Scientist: How can a binder cover exposed hydrophobic side chains while satisfying the charged ones around them? That is the problem on this tautomerase cis-CaaD-like domain-containing protein from leotiomyceta.

The target is: MPDWRIYHPTGTFTDPEHKEKLAEAITSIYTRVGLPAFYVVVIFIEMPPGTLYRAGVSCHAEGVKPFVRLTFSHIARHFPPGESPMRTNFMNRVHDTLKPYLADKAYDWEVNGEELEREFVHINGLRIPPTGSEDEQRWFRDNEPSPWGPYLAA

The starting minibinder, of 86 residues, is: MSDDDEEDSPELRAVFHASLARSRELLERDEISEAQFNQLLELAARAESRREIHQWFEFLRAALMYSNADLTPEEQAALDEIRRKQ

Colleague: Every structure and binding effect here is computed, not measured. Each variant is built on the best design so far, the incumbent, and compared with it.

Scientist: Take serine in place of the binder's loop residue Asn68, which hydrogen-bonds to the target's Asn89. Which way would binding move?

Colleague: Upward, the prediction says, making this the incumbent. Serine rests against Asn89 without that hydrogen bond, so the contacts don't explain the gain.

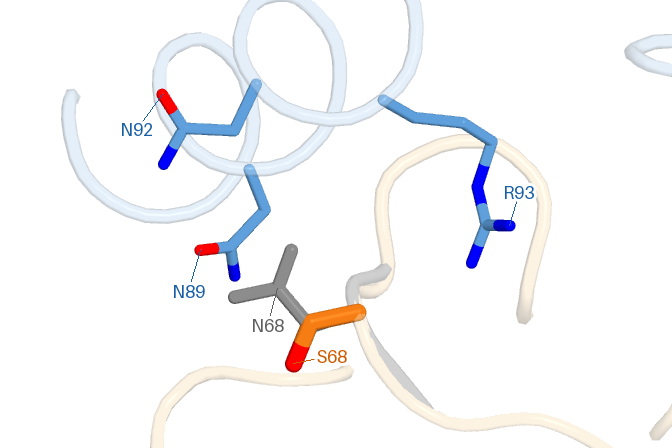
Serine (orange) in place of Asn68 (gray), with target Asn89, Asn92 and Arg93 in blue. Dashes in these pictures mark polar contacts in a single prediction; the text counts only contacts that most of the models share.

Scientist: Consider lysines in place of Ser33 and Arg61, with tyrosine in place of Leu64. Loop residue Ser33 grazes target Phe79 and Met86; in helix 3, Arg61 touches target Val33, and Leu64's backbone hydrogen-bonds to target Arg32. Does this reduce affinity?

Colleague: Yes, predicted affinity falls sharply. No reliable binding arrangement emerges, and no single replacement can be blamed.

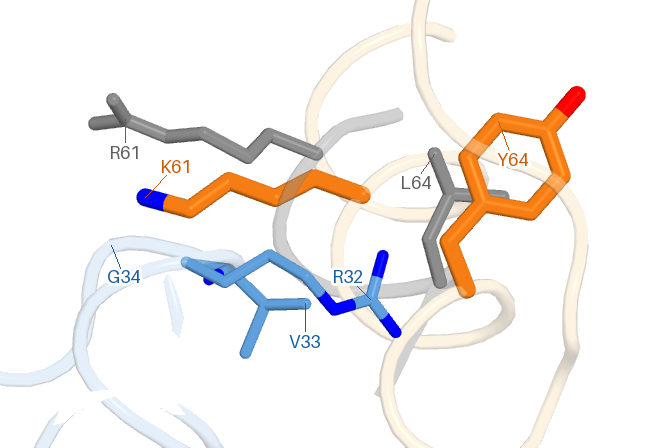
Lysine at 61 and tyrosine at 64, with target Arg32, Val33 and Gly34.

Scientist: In helix 3, His54 and Gln55 only brush the target around Gln137. Where does a variant with arginine and asparagine in their respective places stand?

Colleague: Ahead in predicted binding, so both carry forward. Arg54 forms a salt bridge with target Glu134, Asn55 hydrogen-bonds to it, and both bond to Gln137. The pair probably complements this acidic, polar patch.

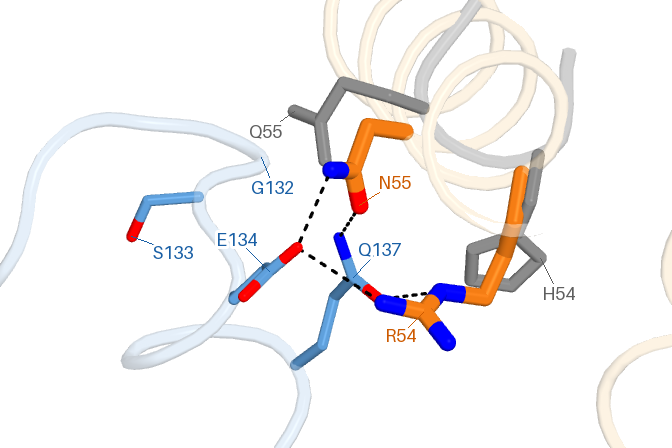
Arginine at 54 and asparagine at 55, with target Glu134 and Gln137.

Scientist: Does tyrosine in place of Glu58, which lies against target Gln137 from helix 3, cost any binding?

Colleague: No, predicted binding roughly holds, and the incumbent stays. Tyrosine keeps that contact, while binder Arg54 loses its hydrogen bond to Gln137, apparently a dispensable one.

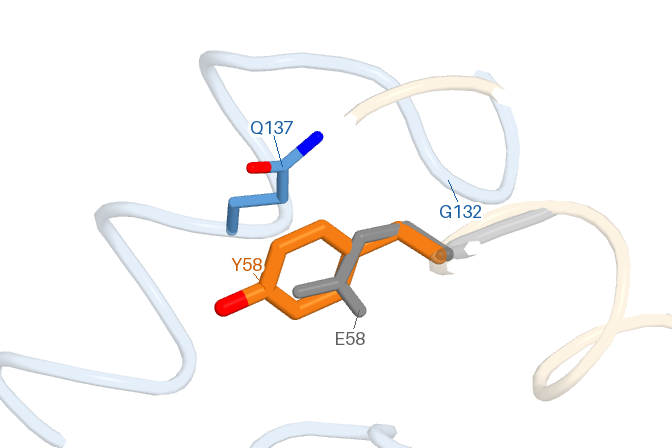
Tyrosine in place of Glu58, with target Gly132 and Gln137.

Scientist: Loop residue Tyr66 hydrogen-bonds to target His74 and nestles against Arg77, Phe79, Met86 and Phe90. With methionine in its place, where would binding go?

Colleague: Far downward, as modelled. Methionine reaches much the same pocket but loses the hydrogen bond and the Arg77 contact. The site probably prefers a rigid ring with a polar tip.

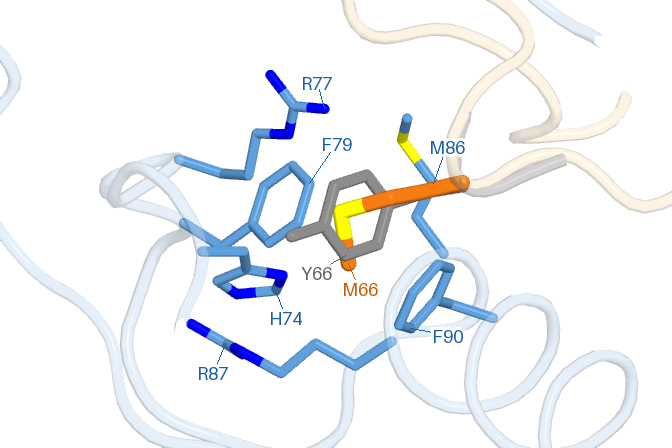
Methionine in place of Tyr66, with target His74, Arg77, Phe79 and Phe90.

Scientist: Take leucine in place of Arg54, lysine in place of Arg61 and glutamine in place of Met65. The arginines contact target Glu134 and Val33 respectively; loop residue Met65 touches target Tyr30, Val33, Leu35 and Arg77. Does affinity drop?

Colleague: Yes, steeply in the prediction, with no dependable complex. Removing a salt bridge or putting an amide among hydrophobic residues could each contribute.

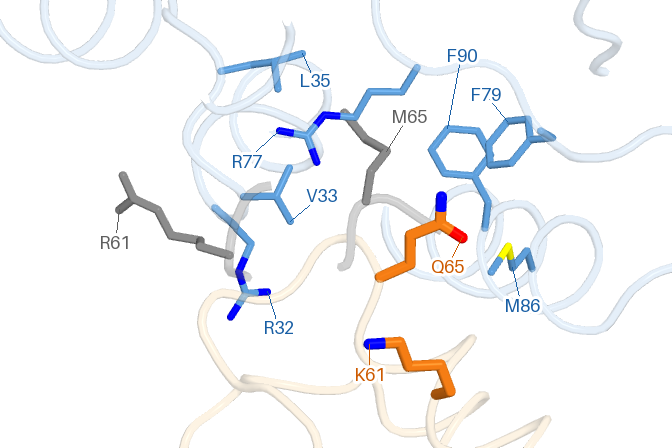
Glutamine at 65 and lysine at 61, with target Val33, Leu35 and Arg77.

Scientist: Where do we stand with aspartate in place of Ser2, valine in place of Ile32 and asparagine in place of Gln36? Ser2 has no lasting contact; loop residue Ile32 and helix 2's Gln36 skim target Met86.

Colleague: About level in predicted binding, so none is kept. Val32 still skims Met86, and Asn36 only grazes target Arg77. These positions seem peripheral.

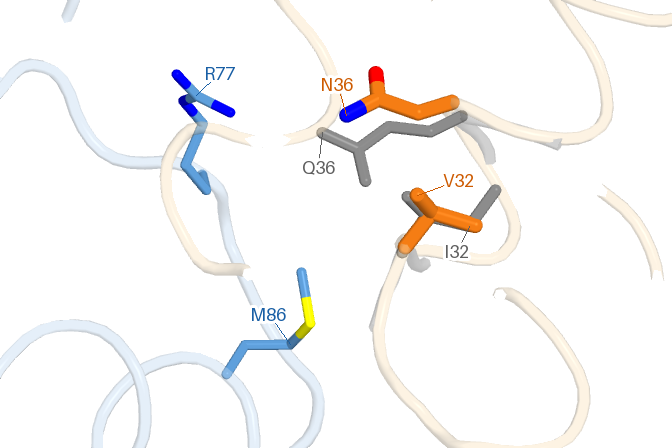
Valine at 32 and asparagine at 36, with target Arg77 and Met86.

Scientist: Combine that asparagine at 36 with glutamine in place of Arg54, the partner of target Glu134, and aspartate in place of Ala62, which brushes target Val33, Arg77, Thr131 and Gly132 from helix 3. Any cost?

Colleague: Yes, a large predicted loss, with no trustworthy placement. Asn36 is tolerated in the previous variant, so suspicion falls on the missing arginine or a crowded charge at 62.

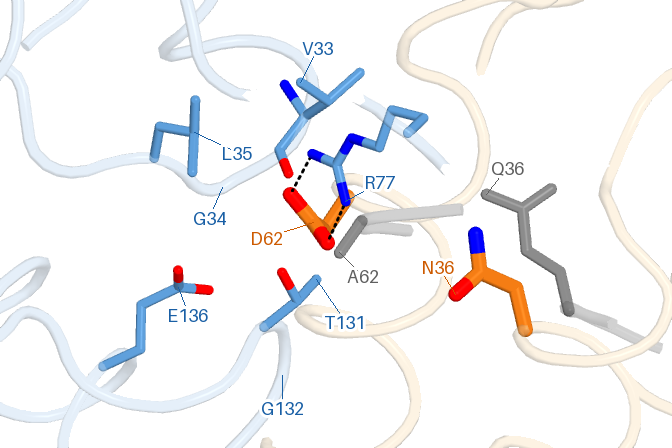
Aspartate at 62 and asparagine at 36, with target Val33, Arg77 and Thr131.

Scientist: Suppose the incumbent acquires tyrosine in place of the salt-bridging Arg54 and isoleucine in place of Ala63, a helix 3 residue without steady contact. Which way does binding move?

Colleague: Downward, by prediction. Neither new residue engages the target, and binder Arg51 also loses its bridge to target Glu134. Lost charge pairing is plausible, though Ile63 may contribute.

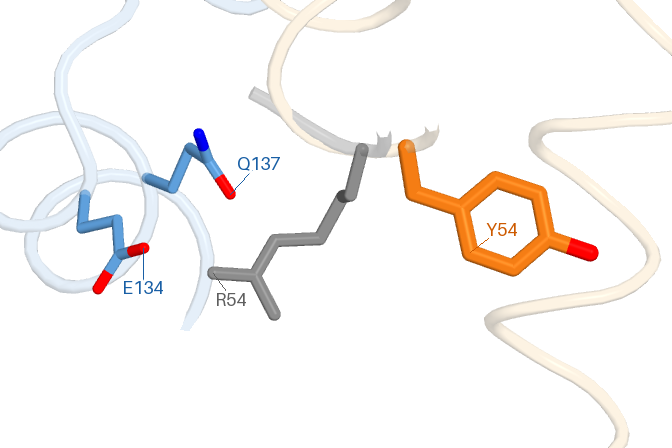
Tyrosine in place of Arg54, with target Glu134 and Gln137.

Scientist: What about alanine in place of Glu58, with leucines in place of Met65 and Ile82? Glu58 touches target Gln137, Met65 the patch around target Val33, and helix 4's Ile82 nothing consistently. Is affinity reduced?

Colleague: No, predicted affinity rises, and all three join the incumbent. Ala58 still touches Gln137, and Leu82 stays unengaged. Leu65 meets target Tyr30, Val33 and Phe90, its backbone bonding to Arg32. Binder Arg61 gains hydrogen bonds to the target backbone at Thr31 and Arg32. Leucine may seat the loop better, but its contribution isn't isolated.

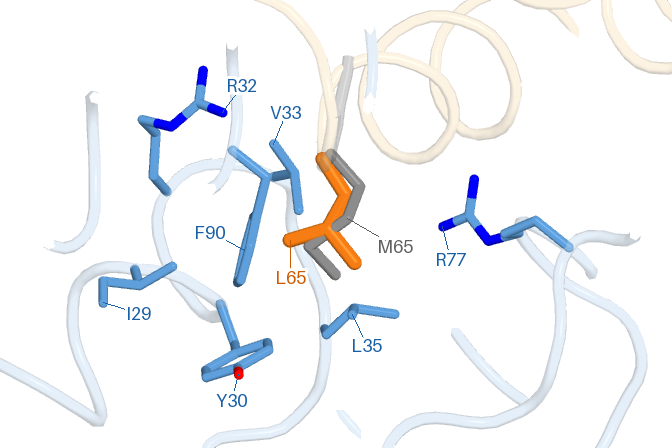
Leucine in place of Met65, with target Tyr30, Val33 and Phe90.

Scientist: Loop residue Asp30 leans on target Pro85. Where does glutamate in its place stand?

Colleague: About level with the incumbent, as computed, so aspartate stays. Glutamate touches the same proline, and its extra length seems to add nothing.

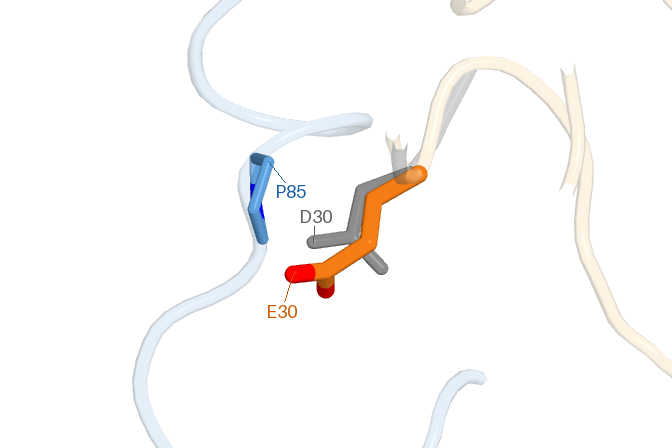
Glutamate in place of Asp30, with target Pro85.

Scientist: Is there a cost to histidine in place of Asn55 and aspartate in place of Arg61? Asn55 bonds to target Glu134 and Gln137, and Arg61 to the target backbone.

Colleague: No, modelled binding roughly holds, though neither is kept. His55 bonds to target Thr131's backbone, Asp61 touches target Val33, and binder Arg51 loses its salt bridge. A new backbone hydrogen bond between binder Ala62 and Val33 may help compensate.

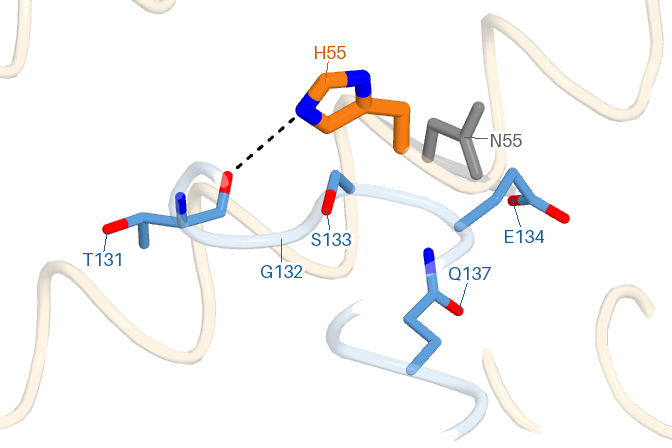
Histidine in place of Asn55, with target Thr131, Gly132 and Ser133.

Scientist: Imagine valine in place of Leu65 and glycine in place of Ala69. Both loop residues bond through their backbones to target Arg32, and leucine also covers the hydrophobic patch. Where would binding head?

Colleague: Sharply downward in the prediction. Both bonds survive, but valine misses target Tyr30 and Phe90. It is probably too short, and glycine may also loosen the loop.

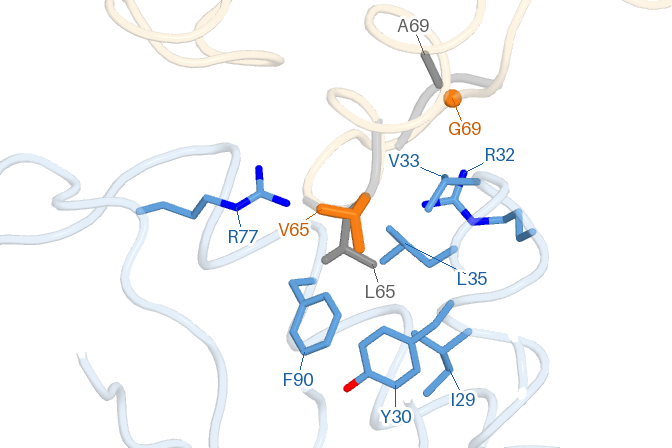
Valine at 65 and glycine at 69, with target Tyr30, Arg32 and Phe90.

Scientist: Pair that valine with tryptophan in place of Asp70, a loop residue salt-bridged to target Arg32. Does this reduce affinity?

Colleague: Yes, the expected drop is large. Tryptophan lies against target Arg32, Val33 and Arg93 but cannot pair charges. Valine again loses packing, and binder Arg61 and Leu64 lose their bonds to Arg32. The recurring valine is suspect, though never tried alone.

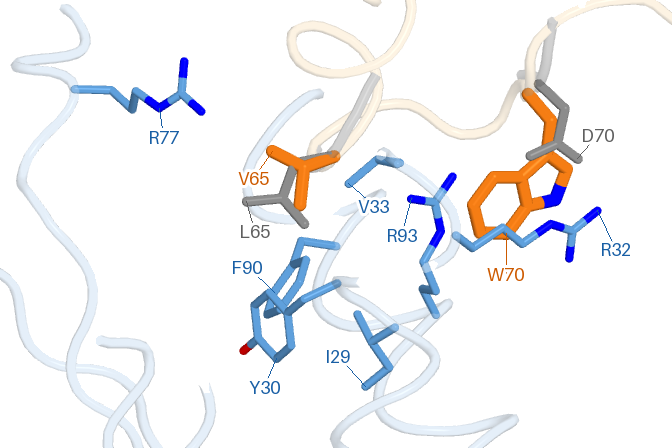
Valine at 65 and tryptophan at 70, with target Arg32, Val33 and Arg93.

Scientist: Where does threonine in place of Arg61, with tyrosine in place of Arg83, leave us? Arg61 holds the target backbone at Thr31 and Arg32; helix 4's Arg83 grazes target Gln137.

Colleague: Far behind, as predicted. Thr61 bonds to target Val33's backbone, and Tyr83 meets target Gln137, Phe140 and Arg141. However, binder Arg54 and Asn55 lose their bonds to target Glu134, which may outweigh those gains.

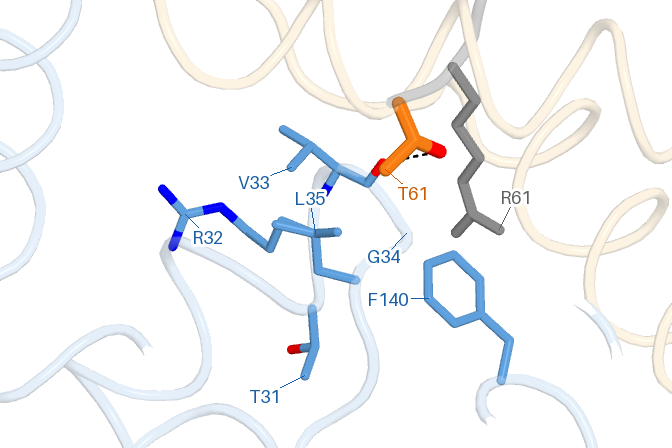
Threonine in place of Arg61, with target Thr31, Arg32 and Val33.

Scientist: Does methionine in place of Ser33, which only skims target Phe79 and Met86, cost anything?

Colleague: Yes, predicted binding weakens, although methionine settles against both and target Arg77. The contacts don't explain it; perhaps it crowds binder Tyr66, which uses the same surface.

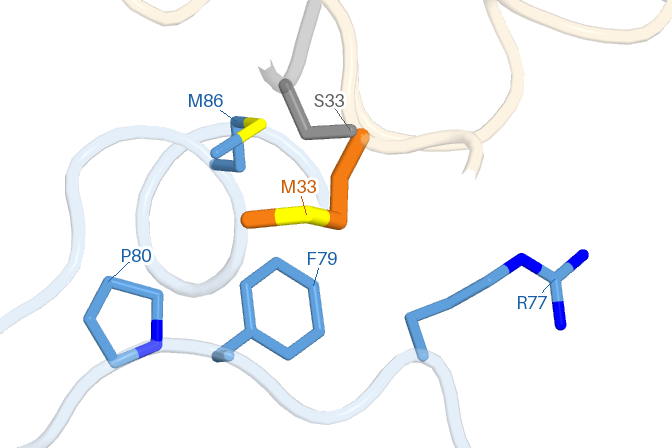
Methionine in place of Ser33, with target Arg77, Phe79 and Met86.

Scientist: With threonine in place of Asn55, which hydrogen-bonds to target Glu134 and Gln137, which way would binding move?

Colleague: Probably nowhere; the prediction is about flat, so asparagine stays. Threonine merely brushes that patch, suggesting those bonds are dispensable.

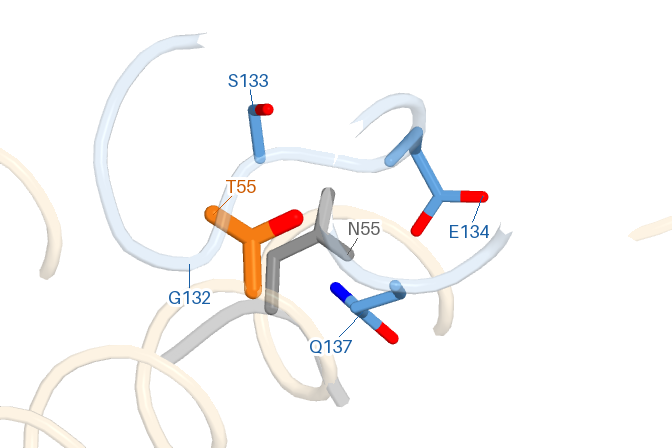
Threonine in place of Asn55, with target Glu134 and Gln137.

Scientist: Which design is best overall?

Colleague: The one carrying Arg54, Asn55, Ala58, Leu65, Ser68 and Leu82, predicted to bind far better than the start, with a confidently modelled interface.

Its sequence is: MSDDDEEDSPELRAVFHASLARSRELLERDEISEAQFNQLLELAARAESRREIRNWFAFLRAALLYSSADLTPEEQAALDELRRKQ

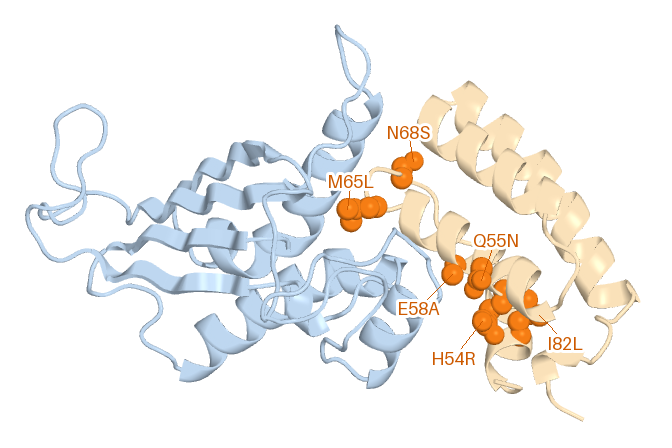
The final complex, with the target pale blue, the binder pale orange and side chains that differ from the start as orange spheres.

Scientist: What does this target want from a binder?

Colleague: The predictions favor a loop with leucine at 65, reaching target Tyr30, Val33 and Phe90, and tyrosine at 66, combining aromatic packing with a hydrogen bond to target His74. Around them, the binder's backbone engages target Arg32 and Arg93, and its Asp70 pairs with Arg32. On helix 3, they favor arginine at 54, facing target Glu134.

Binder positions 55 and 58 are more forgiving, while 61 seems to depend on accompanying replacements. The predictions discourage methionine at 33 or 66 and, from combined replacements only, valine or glutamine at 65 and neutral residues at 54. Extra contacts alone don't ensure better predicted binding.